Side-chain changes in a minibinder against a Pseudomonas chorismate--pyruvate lyase family protein

Target sequence: MPAEFFETSTPLWLEQNDTTVHRGARDWLFDEGSLTRRLTELAGGQFSIDVLEEGFEILRPDECEVLQLDAGATGWVREVMLCGAGTPWVFARTVTARHVVENAGLALQSLGRRSLGDLLFDDEAFVRRPIEICQYPAQWLPEGQQTEGLWARRSRFDRDDTHVLVAEVFLTGFWGALMFPPAKP

Starting sequence of the 64-residue binder: MLSEEERNFLKFAEEMGLDEDPEVRKYMEEFMRKFREEREKSGGKIPDQELFLRLFAEFLEAIR

The site on the lyase centres on a largely nonpolar helical stretch of the target (Thr172, Trp175, Gly176, Leu178 and Met179) and the loop residue Phe180. Target residues His22 to Ala25 add a more polar patch, and Gln135, Gly149 and Trp151 form another edge. The binder meets this surface with helix 1, the loop after it, and helix 3. All structures and outcomes here are computed, and none rests on a binding measurement.

Each candidate is compared with the parent sequence, the best design up to that point.

The first candidate changes Phe52 to His and Phe56 to Leu, and the result is a large predicted loss. In the parent, these helix 3 rings together cover target Trp175, Gly176, Met179 and Phe180. No reliable complex emerges for the candidate, perhaps because a polar ring and a smaller side chain cover this nonpolar surface poorly.

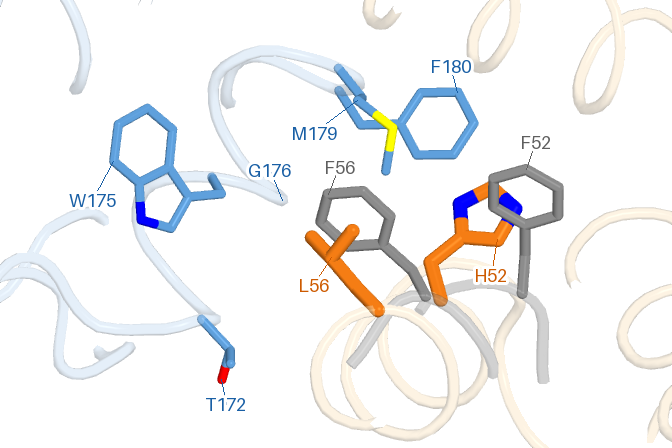
Phe52 to His and Phe56 to Leu near target Trp175, Met179 and Phe180, with old side chains gray, new ones orange and target residues blue, as in all close-ups. In every panel, a dashed line is a polar contact in that particular model; the description keeps to bonds found in a majority of the models.

Changing Asn8 to His, Gln49 to Lys and Phe52 to Met is predicted to improve binding. His8, in helix 1, keeps the hydrogen bond to the target's Met179 backbone and the contact with Phe180. Lys49 and Met52 also keep their predecessors' partners around target Phe180. Binder Met16 gains target Leu178, while Glu5 and Ala57 loosen their contacts. A ring and two flexible chains may fit this surface better, though no one change can take the credit. This candidate becomes the parent sequence.

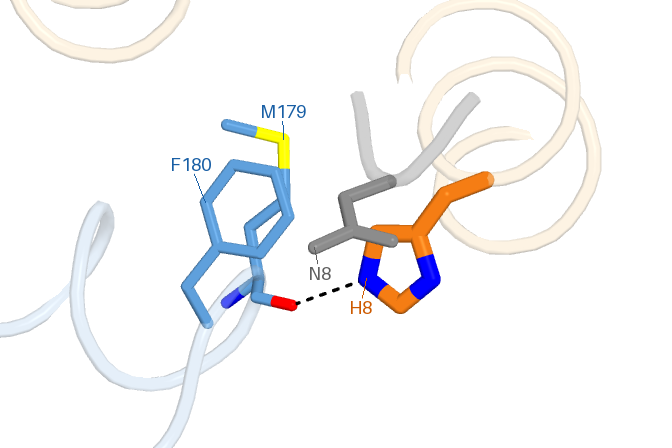
Asn8 to His beside target Met179 and Phe180.

With Phe12 to Leu and Leu18 to Met, predicted affinity decreases sharply. Phe12 in helix 1 normally rests on target Leu178 and Met179, and Leu18 in the loop on target His22. The candidate cannot be placed with confidence, so the loss of aromatic surface is only a possible cause.

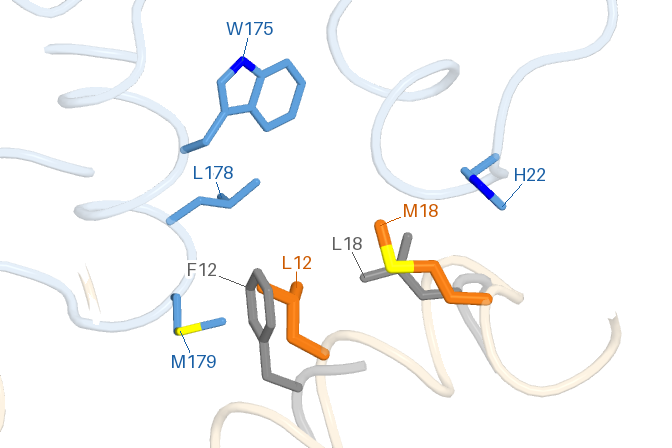
Phe12 to Leu and Leu18 to Met near target His22, Leu178 and Met179.

Glu61 to Lys with Arg64 to Gln gives a predicted gain. Position 61 has no persistent target contact with either side chain. At the binder's C-terminus, Arg64 lies against target Gly149 and hydrogen-bonds to its backbone, whereas Gln64 only brushes Gln135, Gly149 and Trp151. These contacts do not explain the gain. Both changes join the parent sequence.

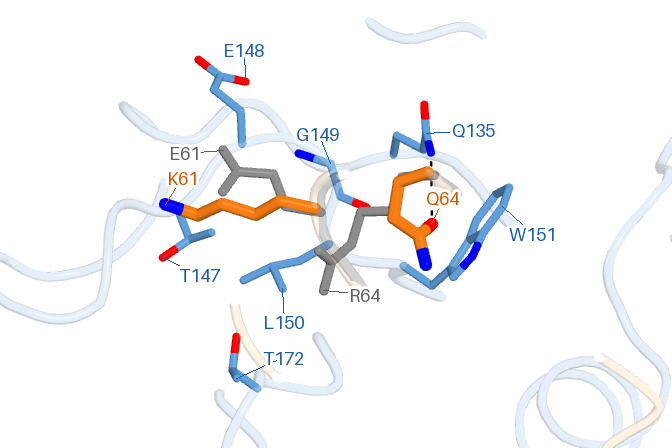
Glu61 to Lys and Arg64 to Gln near target Gln135, Gly149 and Trp151.

A candidate carrying Glu5 to Leu, Gly17 to Glu and Leu53 to Thr is expected to be a much weaker binder. Glu5 and Gly17 only graze the target in the parent, but Leu53 sits against target Gly176 and Phe180. No dependable pose is found. Threonine may be too short and polar here, and replacing glycine may also strain the loop.

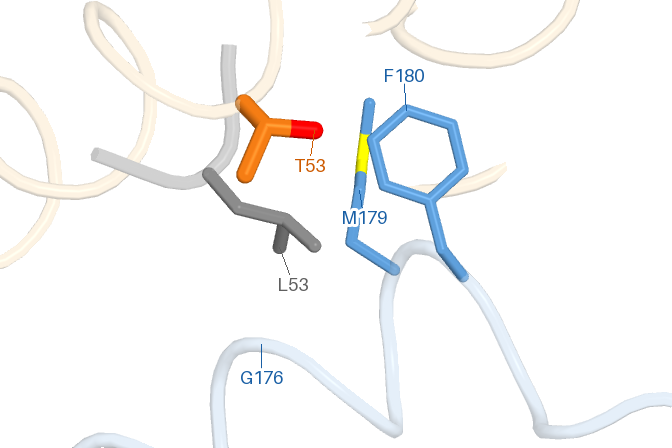
Leu53 to Thr near target Gly176, Met179 and Phe180.

Met16 to Gln, Gly17 to Thr and Lys49 to Ile together are predicted to be very damaging. In the parent, Met16 makes backbone hydrogen bonds with target His22, Arg23 and Gly24 and lies against Trp175 and Leu178, while Lys49 meets target Phe180. The candidate's placement is uncertain. A polar amide plausibly suits the surroundings of Met16 poorly, and the loop glycine is again lost.

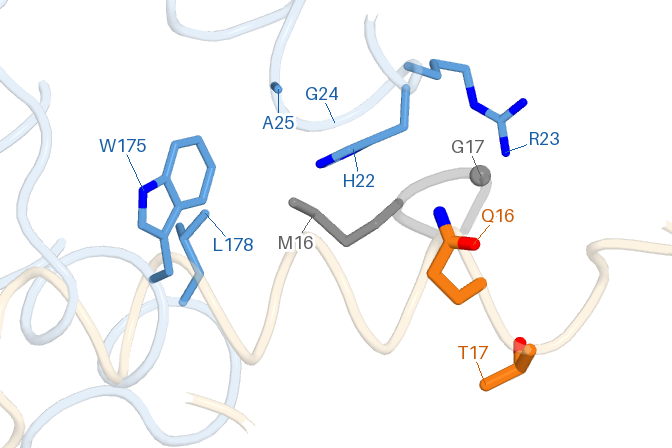
Met16 to Gln and Gly17 to Thr, overlaid on the parent's pose, near target His22 to Ala25, Trp175 and Leu178.

Leu53 to Ile with Lys61 to Arg produces a large predicted loss. Ile53 still reaches target Phe180 but no longer Gly176, and binder Phe56 loses target Trp175. Arg61, like lysine, has no steady partner. Isoleucine branches closer to the backbone than leucine, which may disturb the close fit between the helices.

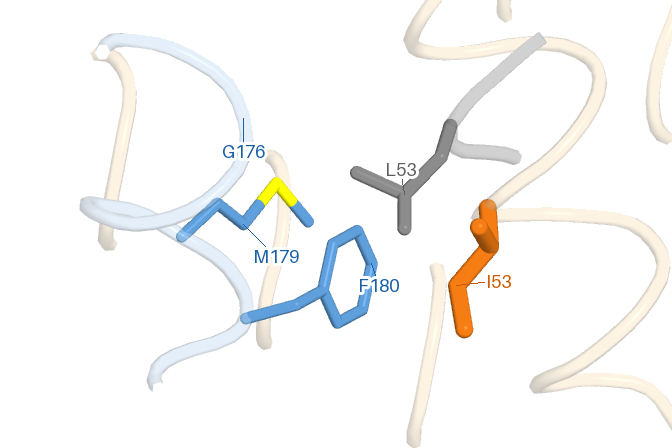
Leu53 to Ile near target Gly176, Met179 and Phe180.

The combination of Glu15 to Asn, Phe35 to Trp and Arg54 to Glu is predicted to impair binding severely. Position 15 skims target Arg23 before and after, and neither position 35, in helix 2, nor position 54 holds a target contact. Binder His8 does lose target Phe180. The cause may be indirect, through the binder's own packing or charge.

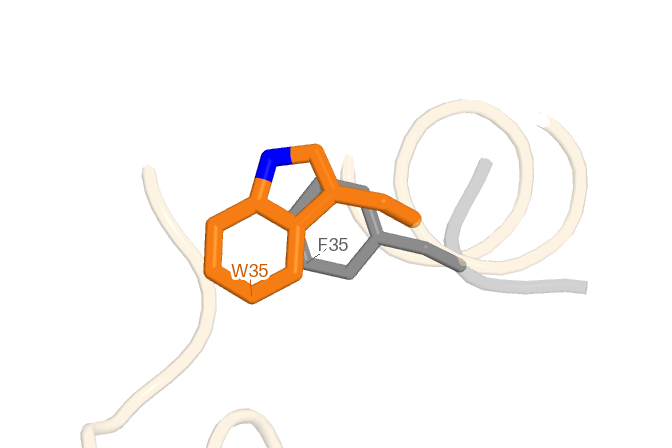
Phe35 to Trp, with no target residue near enough to be drawn.

Predicted affinity decreases steeply for Phe12 to Tyr with Leu18 to Gly, and no credible complex is obtained. Tyrosine adds a hydroxyl to the ring that lies on target Leu178 and Met179, and glycine removes the side chain that meets target His22. Either could be responsible.

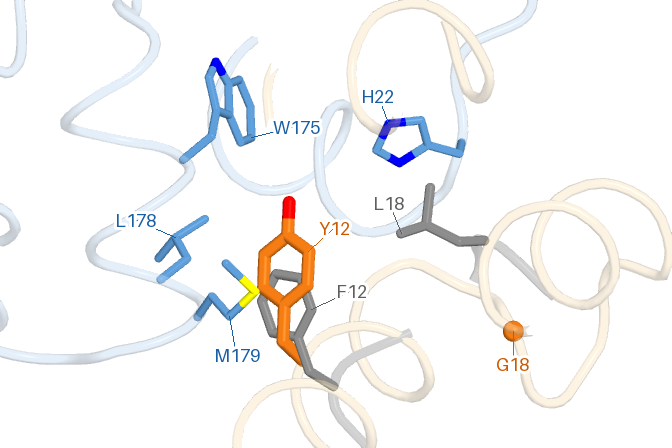
Phe12 to Tyr and Leu18 to Gly near target His22, Leu178 and Met179.

Exchanging two helix 3 residues, Leu53 to Phe and Phe56 to Leu, is predicted to be highly damaging. Phe53 keeps target Gly176 and Phe180, but Leu56 holds only Trp175 and Met179, giving up Gly176. Binder Met16 loses target Leu178 and its hydrogen bond to His22, although new contacts appear elsewhere. The composition is unchanged, so the placement of the ring seems to matter.

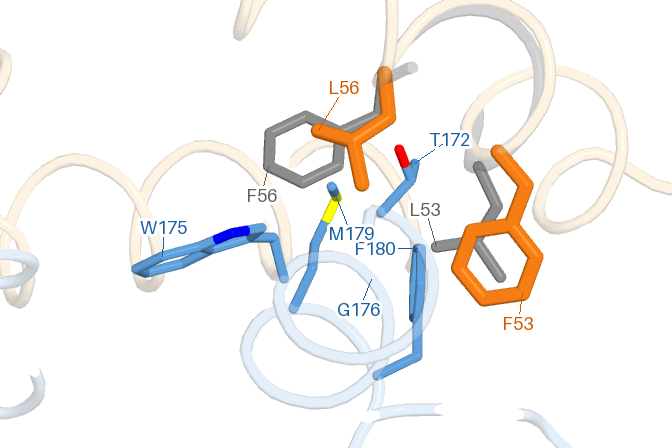
Leu53 to Phe and Phe56 to Leu near target Trp175, Gly176, Met179 and Phe180.

Lys49 to Trp with Lys61 to Gln is expected to make a weaker binder. Trp49 meets target Phe180 as lysine does, Gln61 just reaches target Glu148, and binder Glu5 and Met52 each add a contact. The contacts offer no clear explanation, though the removal of positive charge may contribute.

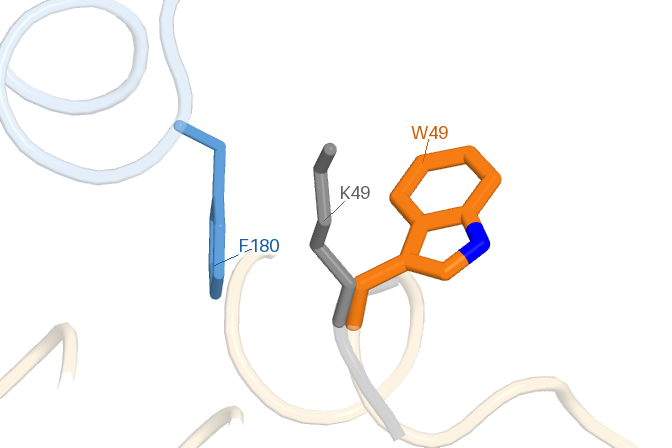
Lys49 to Trp beside target Phe180.

For Glu20 to Asn with Gln64 to Asn, the outcome is a predicted loss. Neutral Asn20 gives up the loop's salt bridge to target Arg23, and binder Phe9 loses target Met179. Asn64 gains a hydrogen bond to the target's Gly149 backbone, which apparently does not make up for the missing charge pair.

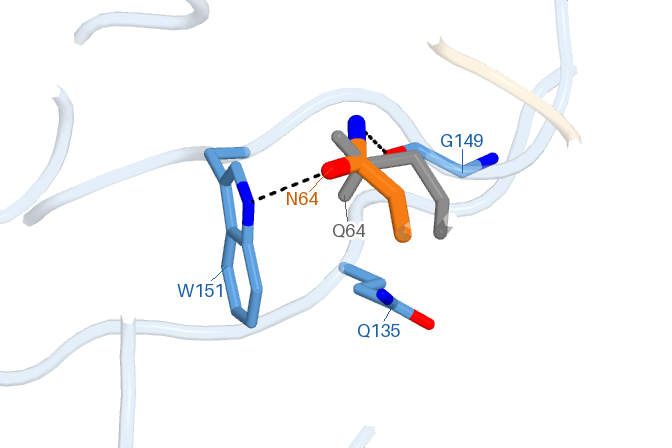
Gln64 to Asn near target Gln135, Gly149 and Trp151.

Together, Glu15 to Ala, Leu18 to Met and Leu53 to Gly are predicted to impair binding greatly. Ala15 gains a backbone hydrogen bond to target Arg23, and Met18 keeps target His22. Gly53, however, loses target Gly176 and scarcely reaches Phe180, while binder Met16 loses target Leu178. Glycine probably leaves a gap and may destabilize helix 3.

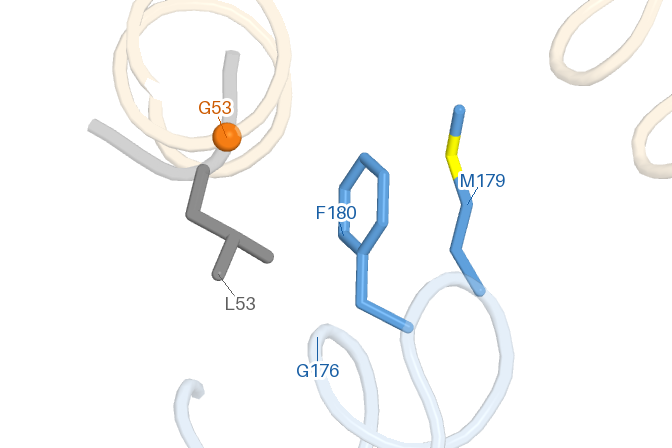
Leu53 to Gly near target Gly176, Met179 and Phe180.

Phe56 to Tyr with Leu60 to Ile brings a large predicted loss. Tyr56 retains target Trp175, Gly176 and Met179, and Ile60 retains Trp175. Elsewhere, binder Phe9 loses target Met179 while Met52 gains it. With contacts so similar, the cause is unclear, but a buried hydroxyl or altered branching could carry a cost.

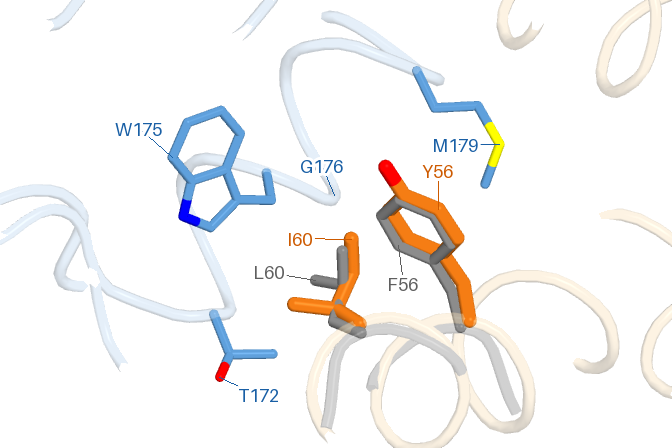
Phe56 to Tyr and Leu60 to Ile near target Thr172, Trp175, Gly176 and Met179.

The candidate with Phe12 to Trp, Leu18 to Tyr and Phe56 to Arg is expected to be a far weaker binder. Trp12 and Arg56 form hydrogen bonds to the target backbone at Leu178 and Gly176, respectively, but no longer nestle against Leu178 and Trp175. Tyr18 keeps target His22, and binder Leu53 loses target Gly176. Polar bonds appear to be a poor exchange for nonpolar packing here, particularly with a charge brought in.

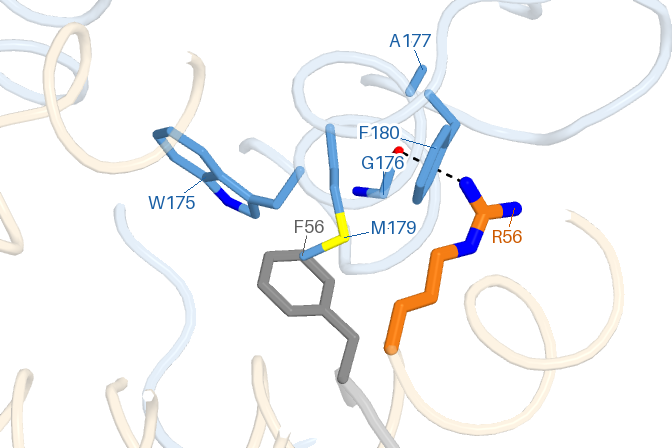
Phe56 to Arg near target Trp175, Gly176 and Met179.

Predicted affinity decreases with His8 to Leu, Phe56 to Ile and Gln64 to Asn. Leu8 keeps target Phe180, but its side chain cannot hydrogen-bond to the Met179 backbone. Ile56 loses target Gly176, and binder Met16 loses its bond to target His22. Asn64 bonds to target Gly149 and Trp151, yet again a closer attachment at this edge seems not to compensate.

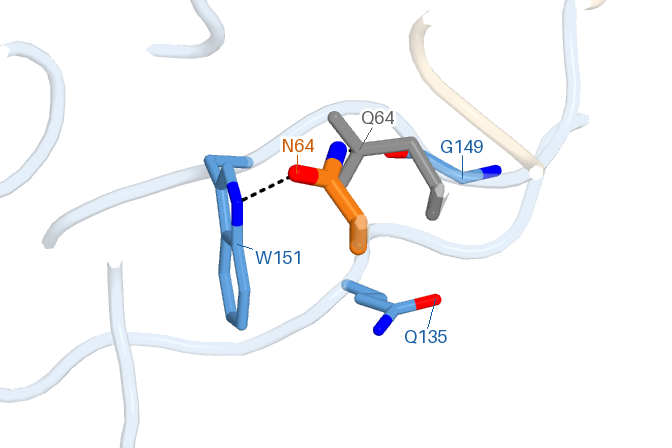
Gln64 to Asn beside target Gln135, Gly149 and Trp151.

Met16 to Phe with Leu18 to Phe is predicted to be strongly damaging. Phe16 keeps methionine's packing partners and adds target Ala25, but loses the backbone hydrogen bond to target His22. Phe18 still lies on that histidine. Two rigid rings may fit this corner less well than the slimmer originals.

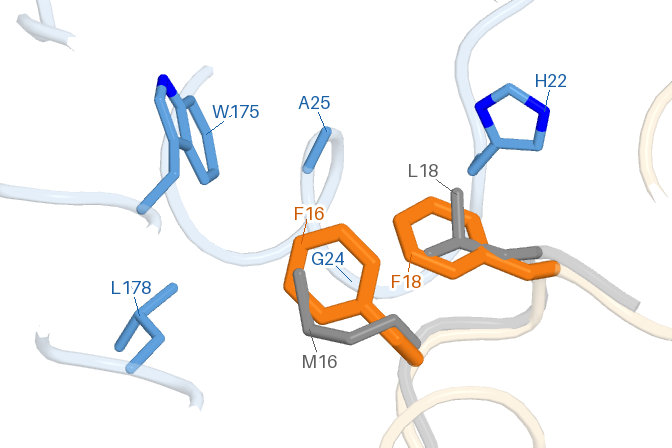
Met16 to Phe and Leu18 to Phe near target His22, Gly24, Trp175 and Leu178.

Changing Met52 to Tyr and Ala57 to Lys leads to a large predicted loss. In the parent, Met52 rests on target Phe180 and Ala57 lightly touches target Thr172. The candidate has no trustworthy pose. Tyrosine, like histidine earlier, may be too polar for position 52, or lysine may crowd the target helix.

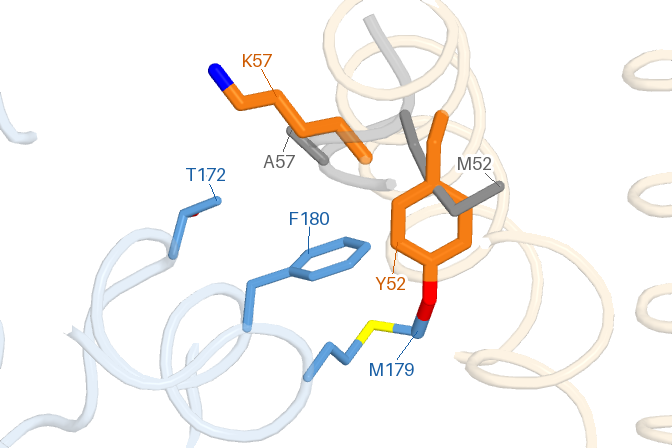
Met52 to Tyr and Ala57 to Lys near target Thr172, Met179 and Phe180.

The best design overall carries Asn8 to His, Gln49 to Lys, Phe52 to Met, Glu61 to Lys and Arg64 to Gln. It is expected to be a much stronger binder than the starting sequence, and its interface is modelled with confidence.

Final sequence: MLSEEERHFLKFAEEMGLDEDPEVRKYMEEFMRKFREEREKSGGKIPDKELMLRLFAEFLKAIQ

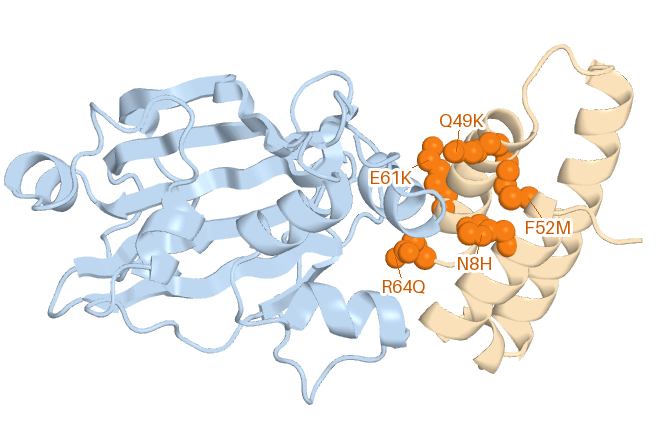
The final complex, with the target pale blue, the binder pale orange and the changed side chains as orange spheres.

Because every candidate combines changes, preferences at single positions remain inferences. The predictions favor nonpolar coverage of target Trp175 to Phe180 by binder Phe9, Phe12, Met16, Met52, Leu53, Phe56 and Leu60. Shape appears to matter, since every candidate replacing Phe12, Met16, Leu53 or Phe56 shows a predicted loss, even with similar side chains.

Around this core, the predictions favor His8 as a hydrogen-bond donor to target Met179, a flexible Lys49 beside target Phe180, Leu18 on target His22, and an acidic Glu20 opposite target Arg23. They also favor keeping Gly17 in the loop, with Lys61 and Gln64 near the C-terminus. They disfavor polar or charged groups in the core, shortened or reshaped side chains facing target Gly176, and extra hydrogen bonds gained at the expense of nonpolar packing.